# Side-chain changes in a nanobody against a HicB-like antitoxin domain

A tryptophan on a β-strand, with acidic residues nearby, marks the site considered here. The target is a HicB-like antitoxin of toxin-antitoxin system domain-containing protein, possibly just one domain of it, and the binder is a nanobody. All structures and binding outcomes below are computer predictions, not measurements.

Target sequence: MPHYLIEIFWSDEDDGYIATVPDLPGCSAWGKTQTEAAREIEPAMTAWIDACRKSGDPIPNPSTQARQAA

Starting nanobody: QVQLQESGGGLVQAGGSLRLTCALSERDSRIKILGWFRQPPGKEREFVASLINLGDVPHYTDSVKGRFTISRDNAENTLYLQMNSLKTEDTAVYYCAATKFWTLTKDPQVKYWGQGTQVTVSS

Predicted starting complex, target first:
């Protein structure tokens, strides 16, 4: 699994936290807590990549620049 | 807005078979996974099966593996649940479900619900 950036935010519409993967367009998962959303995005990324392979499309590389830990 | 309509429920003897159908009113490219949930009498609604639209990848809860088959007819915009070797514990209201997320195992992930169809398995 490449090292993709994951974003997590609260959604009023979905009444929970949404994890998204900017470099995998449309890949998202729901969780009641931030921790749960982070856990749910892992199988979501796997499913997205598997579907991408079945479609014959290239798997996107992470485009987000590395961030330095403080 | 997508509407989901289930059909094919009914009364069946244990060991019998039943096929549920879910008609989707329109296509929506934001829907990534279709699935079935069920609510047994006096219990919370629980996951049964899901199908990832791209590649038709199925997933099942343990209690139905080998007995139930989820499938779809893309041309007819229809989802199916073939239920074989039915048991009395399969008695429930069965709901068609659709999600915009890339996982479907619990109610809050569902974007669209059907109204439900009753399945009753008698001994």
């Amino acid at each position: 699994m490449p090292h993709y950036l994951i974003e997590i935010f609260w959604s009023d519409e979905d009444d929970g936290y949404i994890a998204t993967v900017p470099d995998l367009p449309g890949c998202s998962a729901w969780g009641k807590t931030q921790t749960e959303a982070a856990r749910e995005i892992e199988p979501a990324m796997t499913a997205w990549i598997d579907a991408c392979r079945k479609s014959g499309d290239p798997i996107p590389n992470p485009s987000t620049q590395a961030r330095q830990a403080a | 807005q997508v509407q989901l309509q289930e059909s094919g429920g009914g009364l069946v003897q244990a060991g019998g078979s039943l096929r549920l159908t879910c008609a989707l009113s329109e296509r929506d490219s934001r829907i990534k996974i279709l699935g079935w949930f069920r609510q047994p009498p006096g219990k919370e609604r629980e996951f049964v099966a899901s199908l990832i639209n791209l590649g038709d990848v199925p997933h099942y809860t343990d209690s139905v593996k080998g007995r139930f088959t989820i499938s779809r007819d893309n041309a007819e915009n229809t989802l199916y649940l073939q239920m074989n070797s039915l048991k009395t514990e399969d008695t429930a209201v069965y709901y068609c479900a659709a999600t915009k997320f890339w996982t479907l195992t619990k109610d809050p992930q569902v974007k669209y619900w059907g109204q439900g169809t009753q399945v009753t398995v008698s001994s």

Numbering is sequential along each chain, without an antibody scheme. Each variant is made from and compared with the baseline, the best design so far, and its changes are carried forward only if it ranks higher.

## L54I/D107E

The binder's Leu54, in CDR2, rests against target Ala51, while Asp107 in CDR3 has no stable partner. The paired change is predicted to be neutral. Ile54 keeps the alanine contact and Glu107 remains unengaged, as suits two conservative replacements.

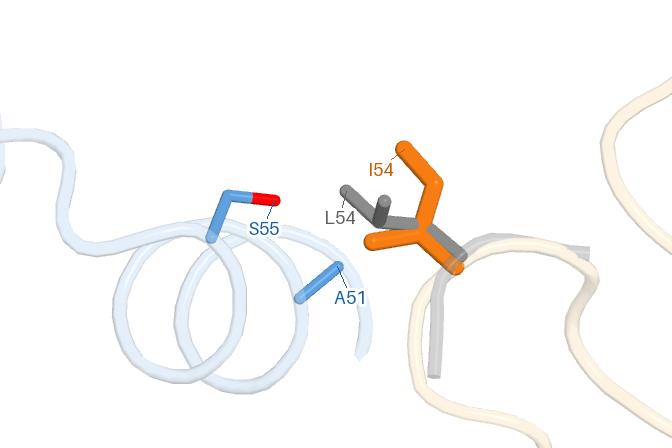
L54I beside Ala51 and Ser55, with the old side chain gray, the new one orange and target residues blue. Here and below, any dashes link polar atoms that lie close in one sampled model; only those that persist from model to model count as bonds in the text.

## F101M

Phe101 in CDR3 lies across the target's strand residues Ile18, Ser28, Ala29 and Trp30. With methionine, predicted binding is much weaker, and the nanobody cannot be placed reliably. A flexible hydrophobic chain probably cannot substitute for a flat ring on this surface.

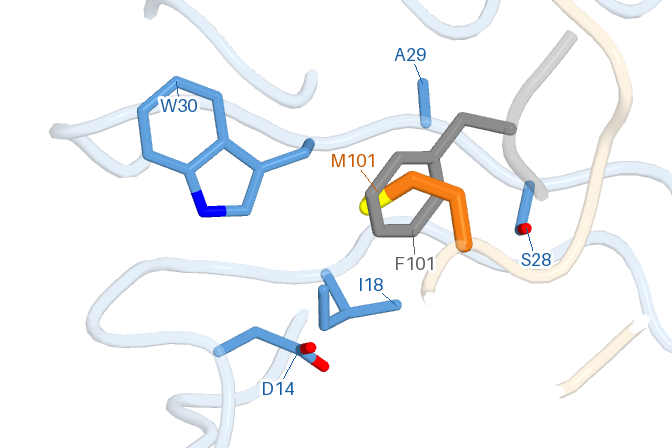
F101M with target Asp14, Ile18, Ser28, Ala29 and Trp30.

## K100Y

Lys100 in CDR3 forms a salt bridge with target Asp14. Tyrosine here is disfavored by the calculation. It only grazes target Ser28, apparently offering little in return for the lost charge pair.

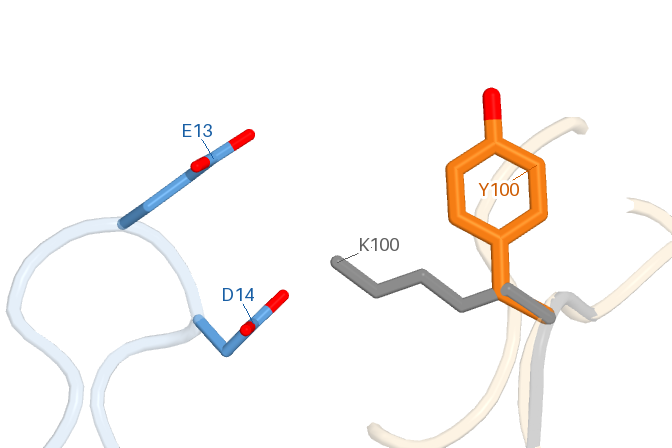
K100Y near target Glu13 and Asp14.

## I52Y/L54R

In CDR2, Ile52 brushes target Ala47 and Leu54 contacts Ala51. The modelled interface deteriorates sharply. Yet Tyr52 now packs against Ala47, and Arg54 meets Ala51 and Cys52 and pairs with Asp57 of the target. These added contacts do not explain the loss, which cannot be assigned to either change.

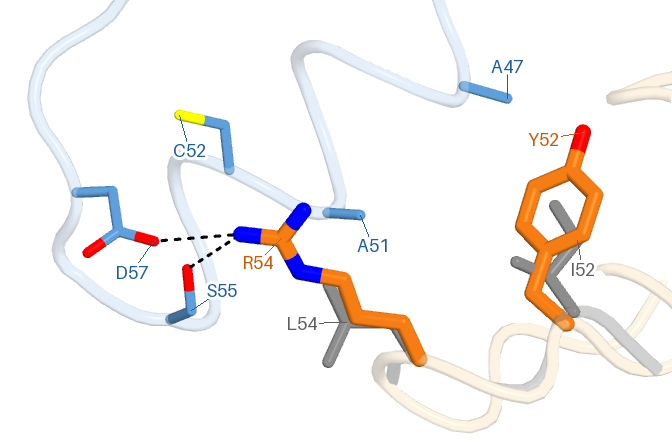
I52Y/L54R with target Ala47, Ala51, Cys52, Ser55 and Asp57.

## W102L

Trp102 in CDR3 nestles among target Cys27, Ala44, Ala47, Trp48 and Ala51. It also hydrogen-bonds to the Gly26 backbone, and its own backbone bonds to that of Ser28. The leucine variant is inferior by the score. It keeps the Ser28 bond but loses Gly26, Ala47 and Ala51, suggesting that leucine underfills the space.

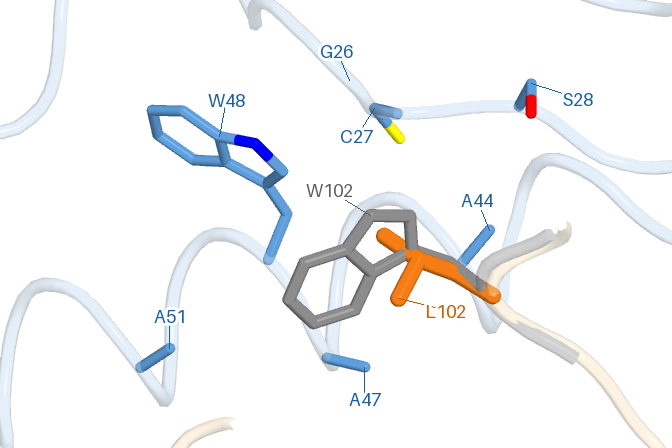
W102L among target Gly26, Cys27, Ser28, Ala44, Ala47, Trp48 and Ala51.

## F101G

Glycine removes the binder's Phe101 ring from the target patch around Ile18 and Trp30. The change is predicted to be severely deleterious, and no dependable binding mode emerges. Lost packing and a floppier loop may both contribute.

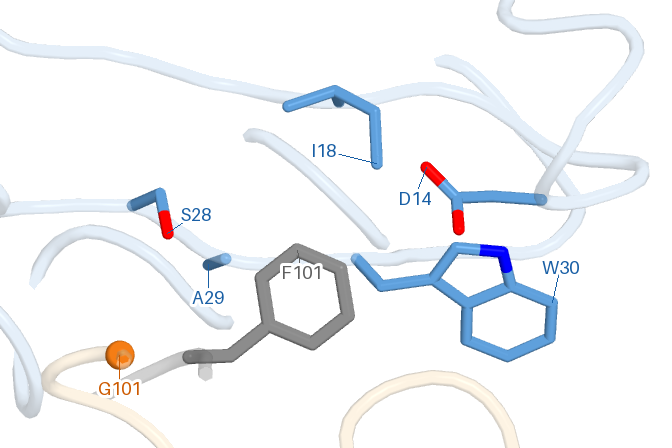
F101G with target Asp14, Ile18, Ser28, Ala29 and Trp30.

## F101W

Tryptophan puts a larger ring where the binder's Phe101 covers the target strands. Predicted binding is essentially unchanged. Trp101 retains the phenylalanine's partners and also reaches target Asp14, although the salt bridge from binder Lys111 to Glu13 disappears. The patch seems to accept either aromatic ring.

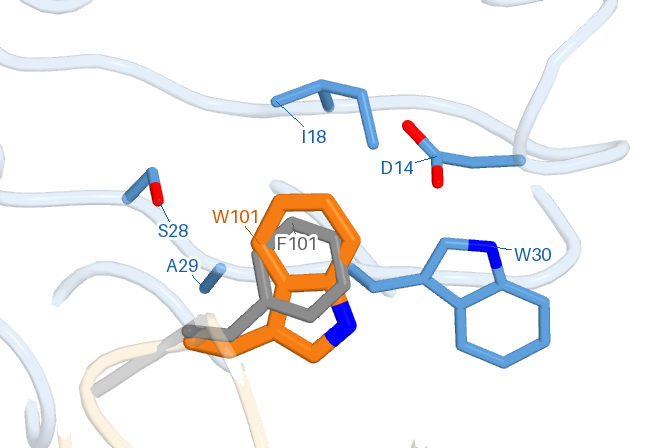
F101W with target Asp14, Ile18, Ser28, Ala29 and Trp30.

## P108K

Pro108 in CDR3 leans on target Trp30. With lysine, predicted binding is weaker. Lys108 still touches Trp30 and gains a salt bridge to target Asp15, but binder Thr103 loses its hydrogen bond to Glu40. The long chain may unsettle the loop, though the contacts give no clear cause.

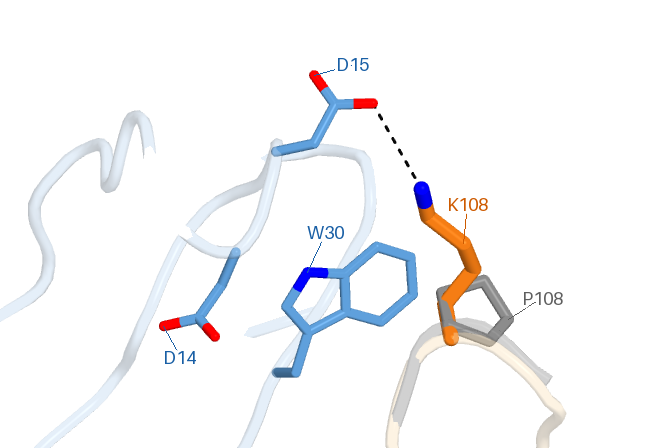
P108K near target Asp14, Asp15 and Trp30.

## L54R/W102F

This variant replaces both Leu54, on target Ala51, and Trp102, between the target's strand and helix. The calculation rates it about level with the baseline.

Phe102 keeps the Ser28 backbone bond and packs against Ala44, Ala47 and Trp48, but loses Gly26, Cys27 and Ala51. Arg54 contacts target Trp48, Ala51 and Cys52 and forms a salt bridge with Asp57. Elsewhere, binder Val57 gains Ala51 and Lys100 gains Glu13, while Thr103 loses its bond to Glu40. Gains may offset losses, so phenylalanine alone need not equal tryptophan.

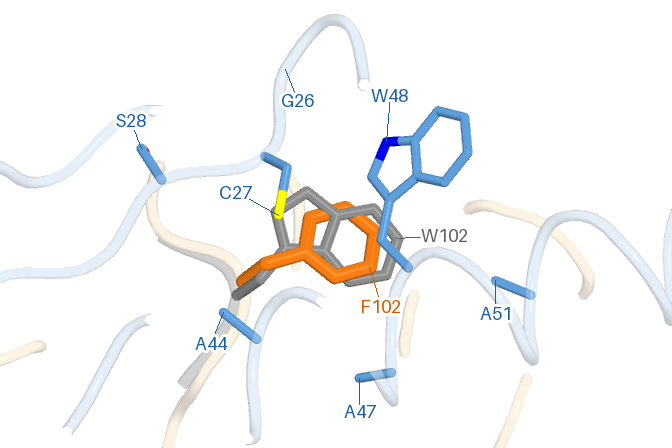
W102F among target Gly26, Cys27, Ser28, Ala44, Ala47, Trp48 and Ala51.

## F101L/P108E

The binder's Phe101 and Pro108 both contact target Trp30. Replacing them with leucine and glutamate is strongly disfavored by the calculation, which finds no trustworthy placement. The result fits a need for an aromatic ring at 101, but a new negative charge near the target's acidic residues could also matter.

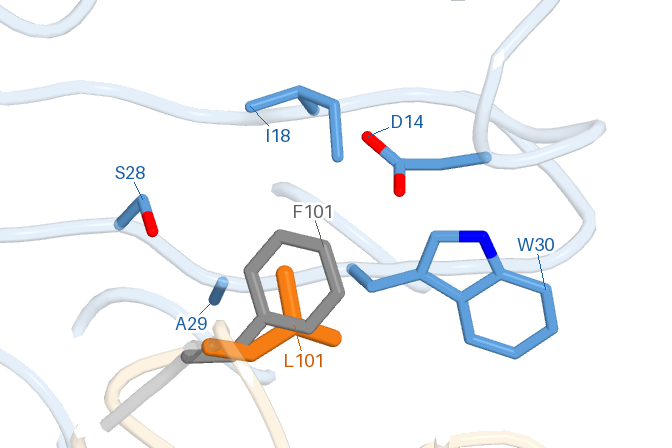
F101L with target Asp14, Ile18, Ser28, Ala29 and Trp30.

## V57Y

Val57 in CDR2 makes glancing contact with target Lys54. Tyrosine is predicted to be deleterious. It packs against target Asp50 and Lys54 and hydrogen-bonds to Asp50, but the binder's Leu54 comes away from Ala51. The bulky ring may prop CDR2 off the helix.

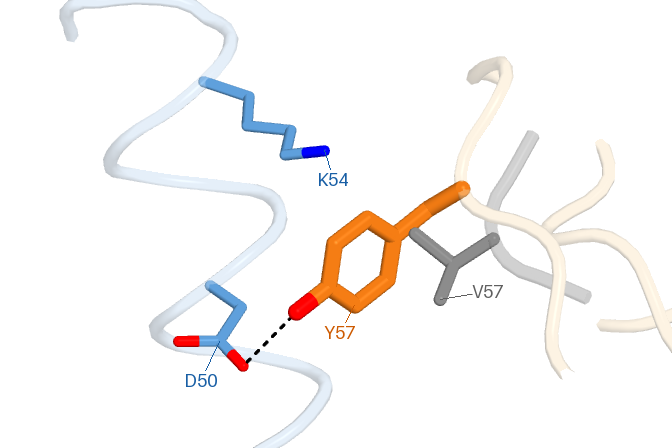
V57Y beside target Asp50 and Lys54.

## N53P/L54I

Asn53 in CDR2 has no lasting target contact, and its neighbor Leu54 sits on target Ala51. The modelled interface improves, and this variant becomes the baseline.

Pro53 also lacks a partner and Ile54 still sits on Ala51, so contacts do not account for the gain. Proline may stiffen the loop in a useful shape. L54I was neutral when paired with D107E, which hints at the proline, but neither change is tested alone.

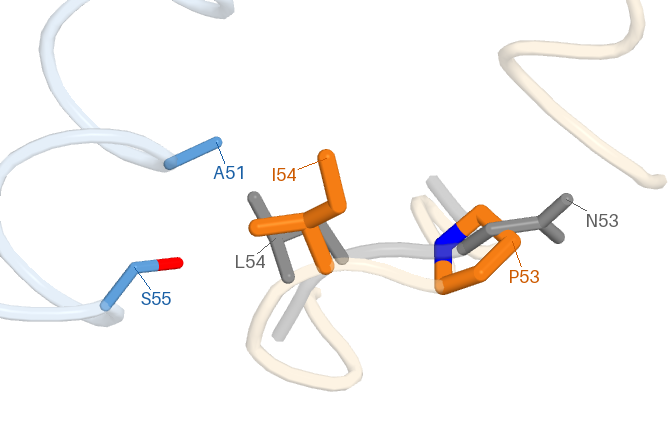
N53P/L54I near target Ala51 and Ser55.

## W102L

Leucine again replaces the binder's Trp102, which still spans the site from target Gly26 to Ala51, now in the N53P/L54I background. Predicted binding is far weaker. Leu102 holds Cys27, Ala44, Trp48 and the Ser28 backbone, but gives up the Gly26 bond and the Ala47 and Ala51 contacts. The CDR2 changes evidently do not make up for the missing ring.

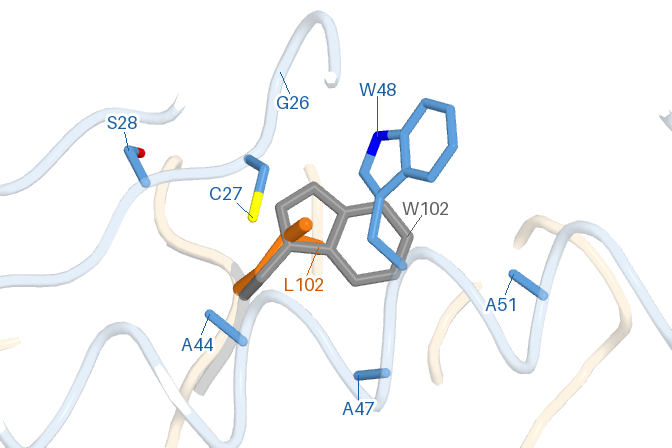
W102L among target Gly26, Cys27, Ser28, Ala44, Ala47, Trp48 and Ala51.

## K100H/K106H

In CDR3, Lys100 pairs with target Asp14, and Lys106 with Glu36 and Glu40. The histidine variant is markedly inferior by the score. His100 merely skims target Ser28, and His106 scarcely reaches the glutamates. Shorter than lysine and mostly uncharged at neutral pH, histidine is probably a poor partner for these carboxylates, although the separate costs are unknown.

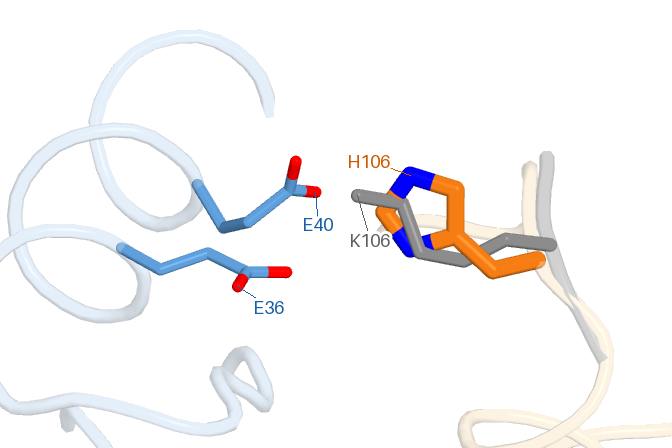
K106H facing target Glu36 and Glu40.

## K111E

Lys111 in CDR3 forms a salt bridge with target Glu13. Reversing its charge is predicted to be neutral. The bridge is gone and Glu111 lies near the like-charged target Asp14, so this pairing appears to contribute little, perhaps because water screens it.

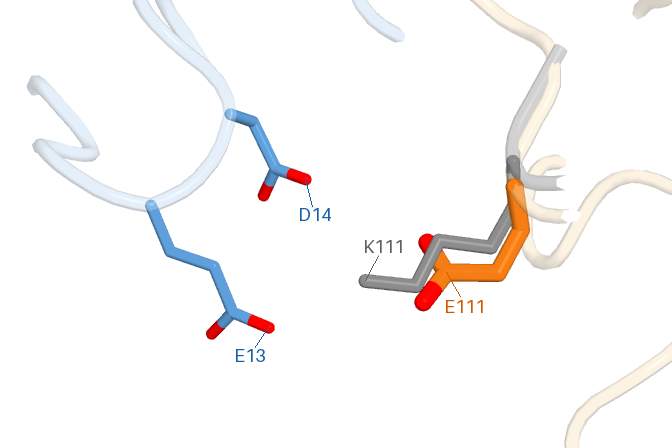
K111E near target Glu13 and Asp14.

## T103L/K106D

The binder's Thr103 hydrogen-bonds to target Glu40 and packs against Pro43 and Ala44, while Lys106 bridges Glu36 and Glu40. The modelled interface deteriorates drastically, leaving no credible arrangement of the complex. Aspartate would face repelling glutamates, and leucine may crowd the helix. Either or both could be responsible.

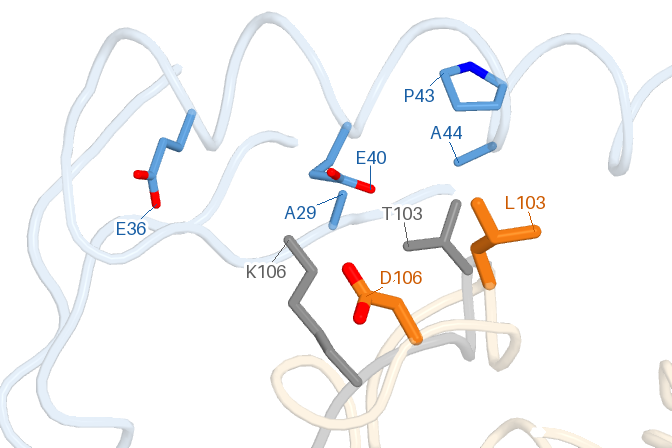
T103L/K106D with target Ala29, Glu36, Glu40, Pro43 and Ala44.

## P108A

Alanine replaces the binder's Pro108 against target Trp30. Predicted binding stays about the same. Ala108 preserves the contact, which suggests that proline's rigidity is dispensable. Given the lysine result, a compact side chain may be what suits this position.

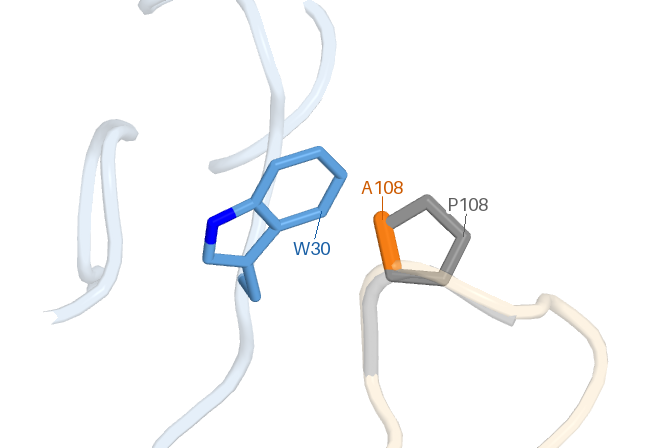
P108A against target Trp30.

## Q109E

Gln109 in CDR3 hydrogen-bonds to target Glu40. With glutamate, predicted binding is stronger, and the change joins N53P/L54I in the baseline.

The chemistry is surprising: Glu109 sits near the like-charged Glu40, and binder Thr103 also loses its bond to that residue. Meanwhile, binder Lys106 gains packing against target Trp30. A small shift of the loop may help, but the contacts do not settle the reason.

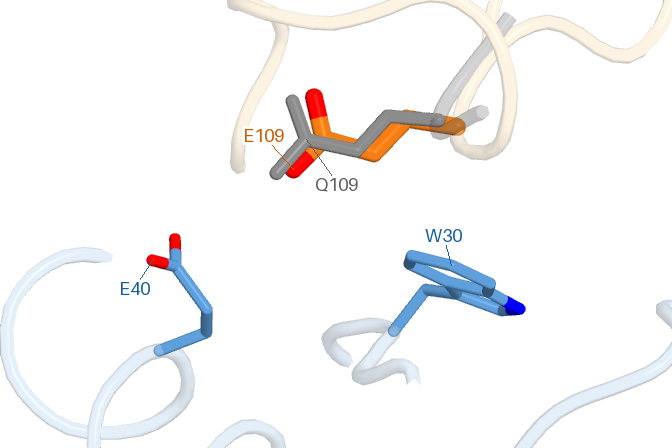
Q109E near target Trp30 and Glu40.

## K100H/F101W

The binder's Lys100 pairs with target Asp14, and Phe101 now touches Asp14 as well as Ile18, Ser28, Ala29 and Trp30. The variant is disfavored by the calculation. Trp101 keeps all these partners, whereas His100 loses the salt bridge and only brushes Ser28. Since F101W alone was neutral on an earlier baseline, losing the lysine is the likelier cause.

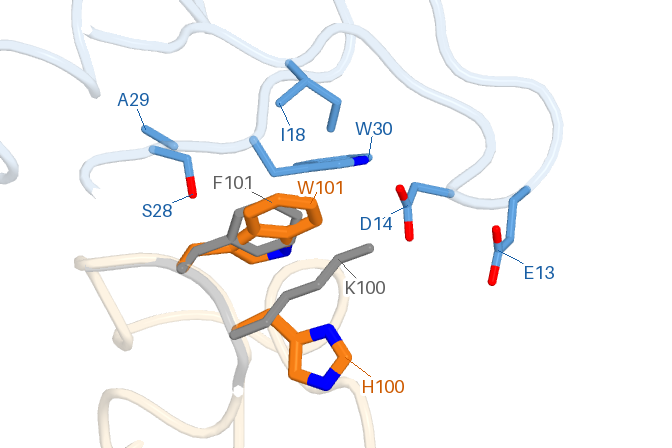
K100H/F101W with target Glu13, Asp14, Ile18, Ser28, Ala29 and Trp30.

## The N53P/L54I/Q109E design

The best design carries N53P/L54I/Q109E. It is far superior to the starting nanobody by the score, and its interface is modelled with confidence.

Final sequence: QVQLQESGGGLVQAGGSLRLTCALSERDSRIKILGWFRQPPGKEREFVASLIPIGDVPHYTDSVKGRFTISRDNAENTLYLQMNSLKTEDTAVYYCAATKFWTLTKDPEVKYWGQGTQVTVSS

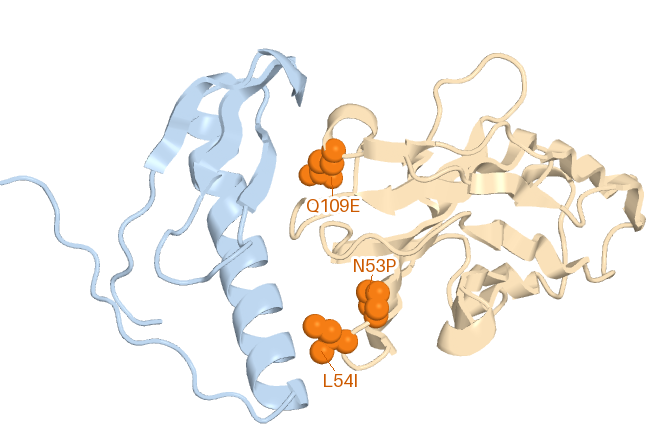
The final complex, with the target pale blue, the binder pale orange and side chains that differ from the start as orange spheres.

## What the target asks of a binder

The predictions favor an interface built on adjacent aromatic residues in CDR3. Position 101 needs phenylalanine or tryptophan over the target's Ile18 and Trp30. Position 102 is best kept as tryptophan, filling the space beside target Trp48 and bonding to the Gly26 and Ser28 backbones. Phenylalanine there holds level only in a variant that also carries Arg54.

The calculation also favors lysine at 100 for target Asp14 and, on evidence from paired changes, lysine at 106 for Glu36 and Glu40, with threonine at 103 against the helix. Proline or alanine suits 108. Charge matching is not a universal rule, since glutamate is tolerated at 111 and preferred to glutamine at 109. In CDR2, the favored combination is Pro53 with Ile54 on target Ala51.

The predictions argue against nonaromatic residues at 101 or 102, removing the positive charge at 100 or 106, lysine at 108, tyrosine at 57 and the I52Y/L54R pair. Several of these add contacts yet weaken predicted binding, so a new contact is not in itself an improvement.